The target is the gliding motility lipoprotein GldH from Bacteroidota.

Target sequence: MKRVLPFFALLLLFSCNKNEIFRETLKDFPENRWKTADAQTITIIIEEDIASADINLQFSHVLDPQYTVVPLVVELTSPDGKKEMLYPYLYLKDAENKSLSDCAGDVCDLIIPIKEHVKLAKGNYKLVVKNKFEGPYLPNVLALSVSVAKSK

Starting minibinder: GPYSPDFKRMFRIARRLEALPADSEEAGELYRQLRAVLEELNRDIAALEADPEAESEEVQRLLSAYRFFRYQLRKYIRRYERRRAAAAAQ

Predicted complex (target, then binder):
């Protein structure tokens, strides 16, 4: 049995989002602050019907933030105008205070599943995200990304 | 809080599994335990999705927490499966 892993793994790692059909990153966080009053809005463009897709948020932050769990509120509006409210969390640390983010140097990324194995119609979806941090702003924020990929 | 005893146990098992040789007998046992947790978590999520109050913020927050921990659990399971396959190929 031969392993073809080195060549395929390199291709998969460099194109590990080959099933990814949409990604957008918001980086406008002055002084690395995400005000609780400021909603982040992304228009997700789906160019053809997808039988099964995953929608993920990616939260990019500075190493060792001073918070462990942050509630979010997410509104997803379908092309037909139907709205869905979602209430995910940013879980930065587990119960033993170990990081759940993947860090490279001082930059960390956390993946938050929003929808899994959902049918998506062709059209534009509007995603609106607000943080419910206990204060006027969430500090140490670098970026917020949305990804959509075909499910395996 | 968001860290039920089952999730604390899940993370403890996953970390121990990561520290063991993939072909060890203990790793195989811990893997089976994680698979059992995944199956229970799938059932719990399905029950919450069928709850008459499923659209309430309270149930939706619980669903979001369970779905996040299921996502983390699947990462540990897939990582171990890749390690085991690599070990078996050598």
């Amino acid at each position: 049995m031969k392993r073809v892993l080195p060549f395929f793994a390199l291709l998969l790692l460099f194109s590990c989002n080959k099933n990814e059909i949409f990604r957008e990153t918001l980086k406008d966080f002055p002084e690395n602050r995400w005000k609780t009053a400021d909603a982040q809005t992304i228009t997700i463009i789906i160019e053809e019907d997808i039988a099964s897709a995953d929608i993920n948020l990616q939260f990019s932050h500075v190493l060792d933030p001073q918070y462990t769990v942050v509630p979010l509120v997410v509104e997803l509006t379908s092309p037909d105008g139907k709205k869905e409210m979602l209430y995910p969390y940013l879980y930065l640390k587990d119960a033993e205070n170990k990081s759940l983010s993947d860090c490279a140097g001082d930059v960390c990324d956390l993946i938050i599943p929003i929808k899994e194995h959902v049918k998506l119609a062709k059209g534009n979806y509007k995603l609106v995200v607000k943080n419910k941090f206990e204060g006027p702003y969430l500090p140490n924020v670098l970026a917020l990304s949305v990804s959509v990929a075909k499910s395996k | 809080g968001p860290y039920s005893p089952d999730f604390k146990r899940m993370f403890r098992i996953a970390r121990r599994l990561e520290a063991l040789p993939a072909d060890s007998e203990e790793a195989g046992e811990l893997y089976r335990q994680l698979r059992a947790v995944l199956e229970e978590l799938n059932r719990d999520i399905a029950a919450l999705e069928a709850d008459p109050e499923a659209e309430s913020e309270e149930v939706q927050r619980l669903l979001s927490a369970y779905r996040f921990f299921r996502y983390q659990l699947r990462k540990y399971i897939r990582r171990y499966e890749r390690r085991r396959a690599a070990a078996a190929a050598q």

All structures and binding effects described here are computed, not measured.

## Variant 1

Q: What do P2A, in the binder's opening loop, and R70D, on helix 3, do together?

A: The variant scores below the reference, which is the starting design. Position 2 loses its contact with target Y91. R70 forms a salt bridge with target E116, whereas D70 puts a negative charge beside that glutamate. Repulsion is a plausible cause, though the two mutations are not tested apart.

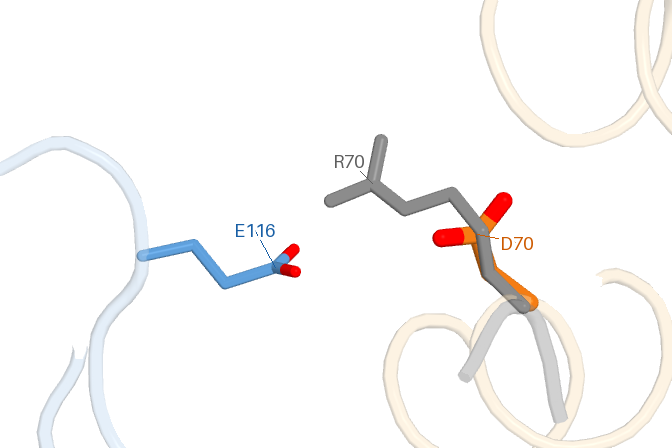
R70D beside target E116, with the old side chain gray, the new one orange and the target's residues blue. In every panel, a dashed line is a polar contact in that particular model; the discussion ignores those that don't recur across predictions.

## Variant 2

Q: How does F11L, on helix 1, fare?

A: It scores level with the reference. F11 lies against target D94 and L100, while the smaller leucine reaches only D94. The ring's contact with L100 appears dispensable here.

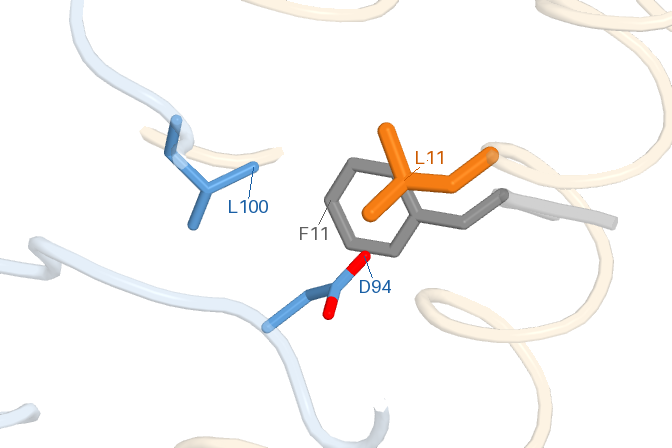
F11L with target D94 and L100.

## Variant 3

Q: What follows from pairing R15Q on helix 1 with F68L on helix 3?

A: This variant is expected to be a weaker binder. R15's salt bridges to target D94 and E96 give way to a hydrogen bond to D94. F68 nestles among target Y91, L100, L110 and P113, but leucine retains only Y91. Either lost charge pairing or a poorly filled hydrophobic patch could be responsible.

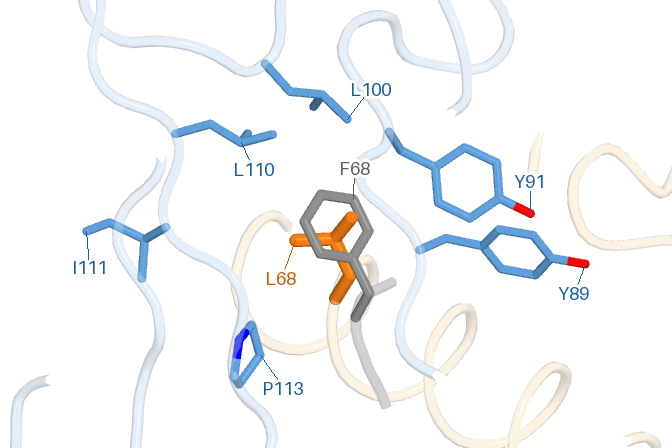
F68L among target Y89, Y91, L100, L110, I111 and P113.

## Variant 4

Q: What if F11L is combined with R15S?

A: The score is essentially unchanged. L11 again touches only target D94, and the short serine gives up R15's salt bridges and its contact with target K98. Elsewhere, binder R61 and R67 gain hydrogen bonds to target Y89 and the I114 backbone, which may compensate.

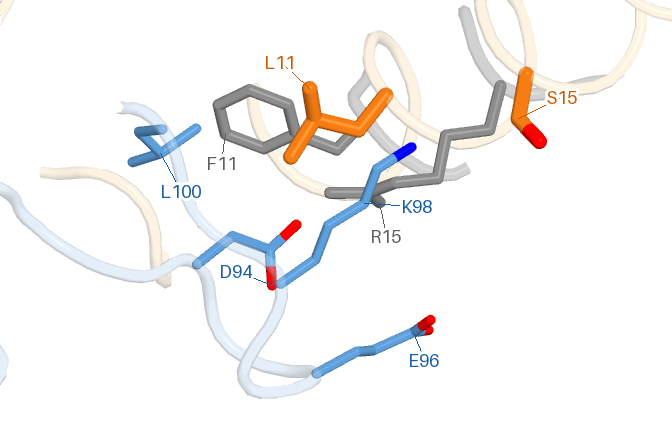
R15S and F11L with target D94, E96, K98 and L100.

## Variant 5

Q: Does Y3F, in the opening loop, change the prediction?

A: It ties with the reference. Y3 touches target V69, Y91, D94 and A95 and hydrogen-bonds to the K93 backbone, while F3 holds no lasting contact. That so much can go suggests this loop contributes little.

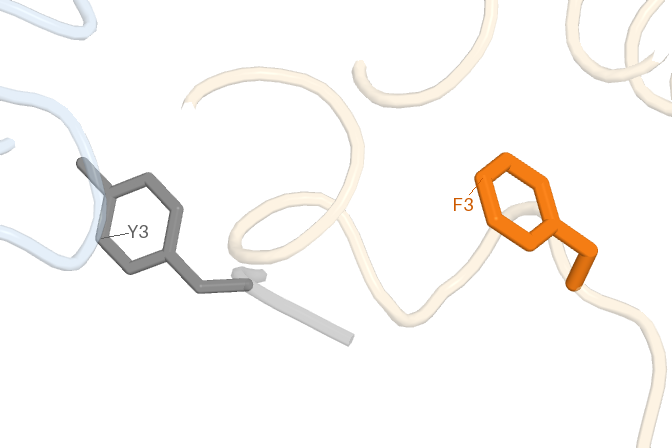
Y3F, with the old binder laid onto the new pose and no target residue near enough to draw.

## Variant 6

Q: How do E57L and A86Q, both on helix 3, compare with the reference?

A: They score about the same. Leucine rests against target Y87 just as glutamate does, so that contact does not seem to need a charge. Binder position 86 makes no stable contact in either form.

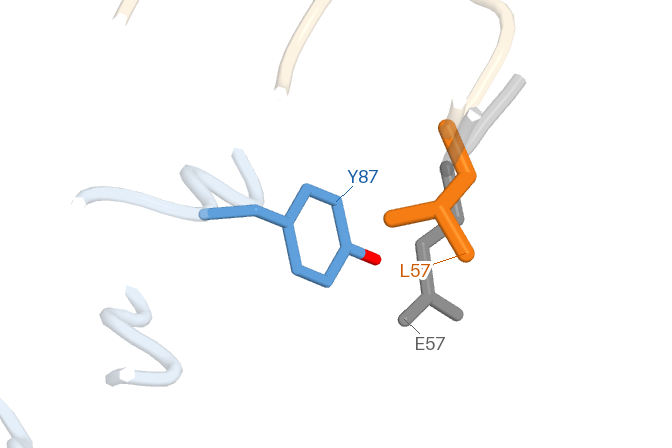
E57L beside target Y87.

## Variant 7

Q: What is the effect of Y71D on helix 3?

A: The variant is neither superior nor inferior by the score. Y71 covers target I111 and P113, whereas aspartate only grazes P113. Binder R67 also replaces R74 as a salt-bridge partner of target E116. The contacts do not explain why losing the ring is tolerated.

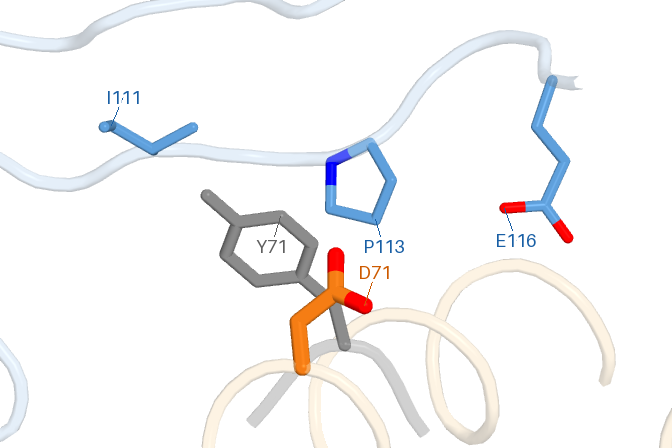
Y71D with target I111, P113 and E116.

## Variant 8

Q: Where do R74K on helix 3 and Q90A at the binder's end leave the design?

A: It stays on a par with the reference. Lysine keeps the positive charge but not R74's salt bridge to target E116, perhaps affordable because binder R70 also pairs with that glutamate. Position 90 has no persistent contact before or after.

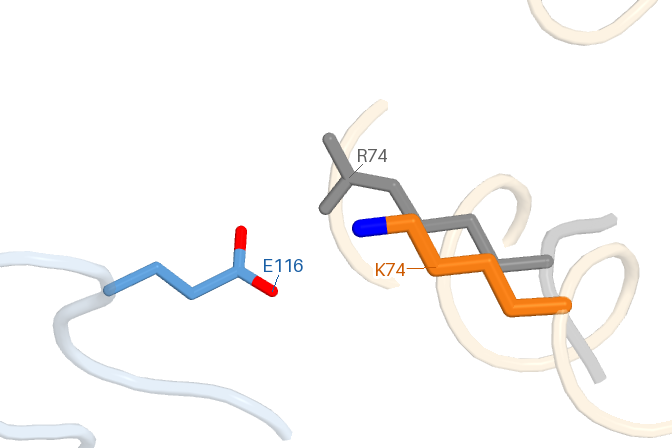
R74K near target E116.

## Variant 9

Q: How does Q60W, on helix 3, score?

A: It comes out about even. Q60 touches only target Y87, while the bulky tryptophan also reaches L86, P88 and I114. However, binder S64 loses target P88 and binder R74 loses E116, so gains and losses may cancel.

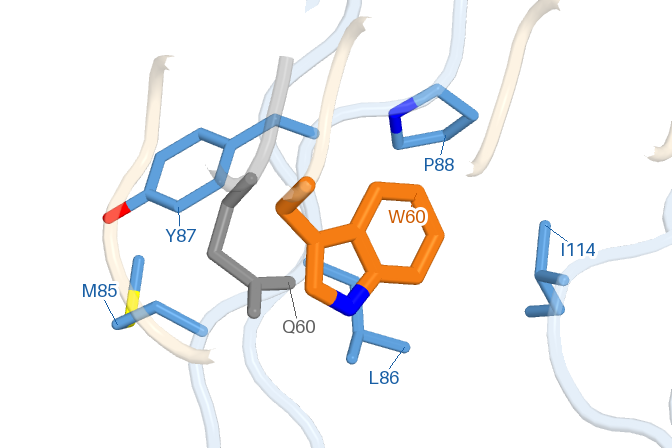
Q60W with target M85, L86, Y87, P88 and I114.

## Variant 10

Q: What happens with E57I?

A: Predicted binding is much the same. Isoleucine lies against target Y87, as glutamate and leucine do, suggesting that this position accepts charged and hydrophobic side chains alike.

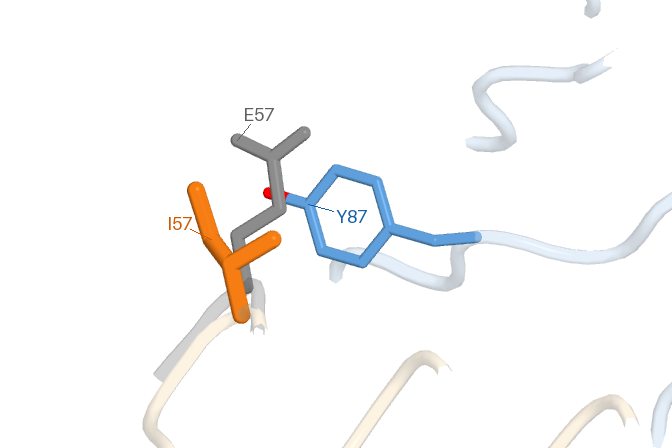
E57I beside target Y87.

## Variant 11

Q: What does A65T, on helix 3, do?

A: It scores above the reference and becomes the new one. Threonine keeps alanine's contact with target Y91 and adds a hydrogen bond to it. A small side chain offering both a methyl and a hydroxyl probably suits tyrosine, which is itself part nonpolar and part polar.

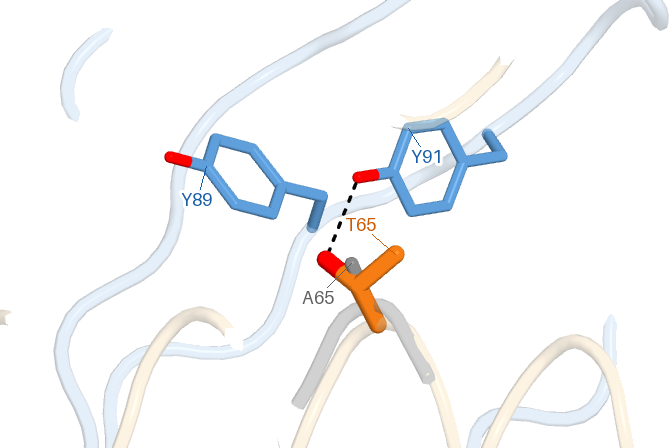
A65T with target Y89 and Y91.

## Variant 12

Q: With T65 in place, how do F11K and R15K fare?

A: The pair is inferior by the score. K11 trades the ring's contacts with target D94 and L100 for a salt bridge to D94. K15, although still positive, loses R15's contacts, and binder R12's bridge to target E96 also goes. One new bridge may not repay these losses, but neither mutation can be blamed alone.

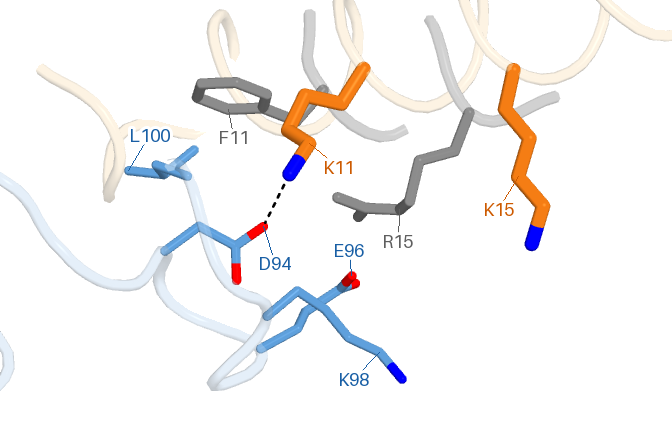
F11K and R15K with target D94, E96, K98 and L100.

## Variant 13

Q: Does A87L, near the end of helix 3, matter?

A: The variant matches the reference in score. Neither side chain at binder position 87 engages the target consistently, so the extra bulk presumably has nothing to act on.

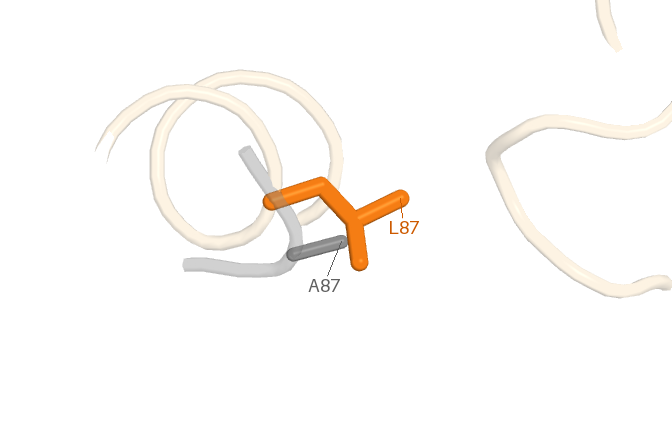
A87L, with no target residue near enough to draw.

## Variant 14

Q: What comes of the neighboring mutations Y71H and Q72M on helix 3?

A: The variant is expected to be a stronger binder, and both mutations join T65 in the reference. Histidine preserves tyrosine's contacts with target I111 and P113. Q72 only brushes target L100 and I111, whereas methionine settles against L100. A flexible nonpolar chain meeting a leucine is a reasonable explanation, though M72 is not tested alone.

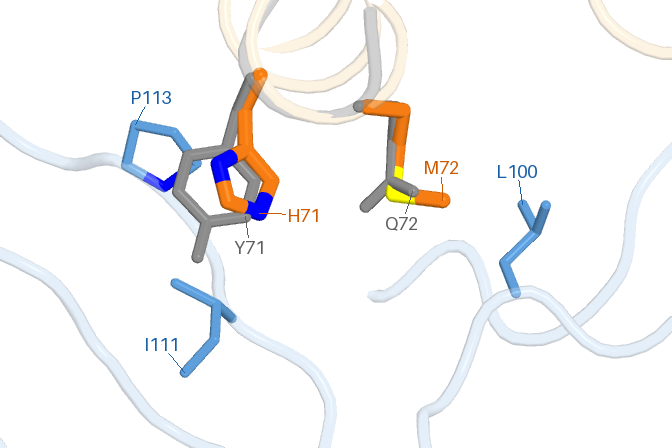
Y71H and Q72M with target L100, I111 and P113.

## Variant 15

Q: How does R15L perform against this reference?

A: It scores below it. Leucine cannot form arginine's salt bridges to target D94 and E96, and it scarcely reaches K98. Binder M72 also loses target L100. The missing charge pairs probably contribute, although the even result for R15S with F11L shows that their loss is not always costly.

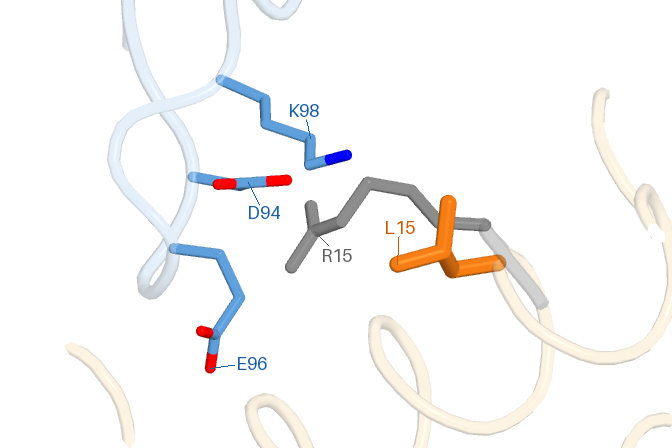
R15L with target D94, E96 and K98.

## Variant 16

Q: And if R15L comes with S64A on helix 3?

A: The variant is expected to bind more weakly than the reference. L15 contacts target K98 but again lacks the salt bridges. A64 touches target P88 as serine does, while binder R61 loses its hydrogen bond to target Y89. R15L scores lower on its own, so it is the likelier cause.

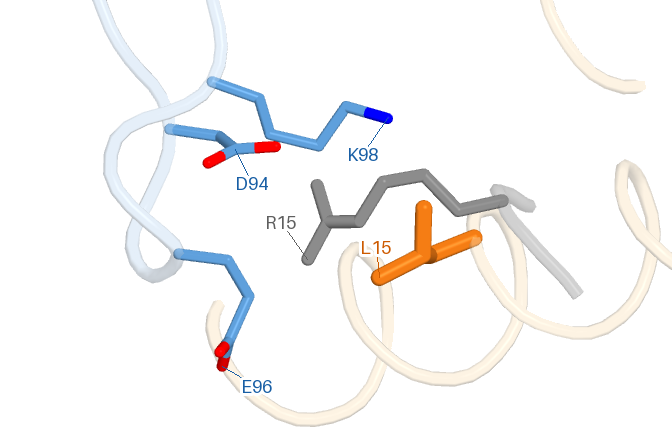
R15L in the variant with S64A, shown with target D94, E96 and K98.

## What the predictions favor

The best design overall is variant 14, carrying A65T, Y71H and Q72M. It scores above the starting design, and its interface is predicted with confidence.

Final sequence: GPYSPDFKRMFRIARRLEALPADSEEAGELYRQLRAVLEELNRDIAALEADPEAESEEVQRLLSTYRFFRHMLRKYIRRYERRRAAAAAQ

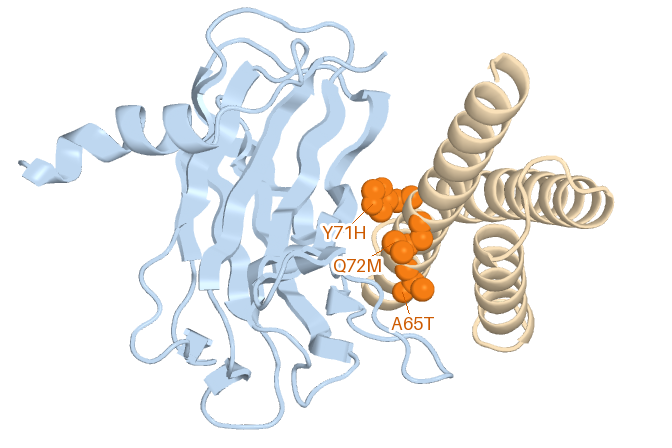
The whole final complex, with the target pale blue, the binder pale orange and the side chains that differ from the start as orange spheres.

Helix 3 carries most of the modelled interface. The predictions favor a small hydrogen-bonding side chain at binder position 65, with threonine facing target Y91. They also support keeping the aromatic F68 among target Y91, L100, L110 and P113. H71 over target I111 and P113 and the nonpolar M72 against L100 are favored as a pair, though position 71 tolerates losing its ring.

Around this core, positive binder residues meet acidic target residues: R12 and R15 on helix 1 face E96, R15 also pairs with D94, R70 and R74 meet E116, and K75 meets D102. Arginine is the safest choice at 15, although serine is tolerated alongside F11L. Binder positions 3, 57, 60, 74, 86, 87 and 90 accept the substitutions tried without predicted gain, as does leucine at 11.

The clearest thing to avoid is leucine at 15. On evidence from paired mutations only, the predictions also discourage an acid at 70, a smaller side chain at 68, and lysines at both 11 and 15.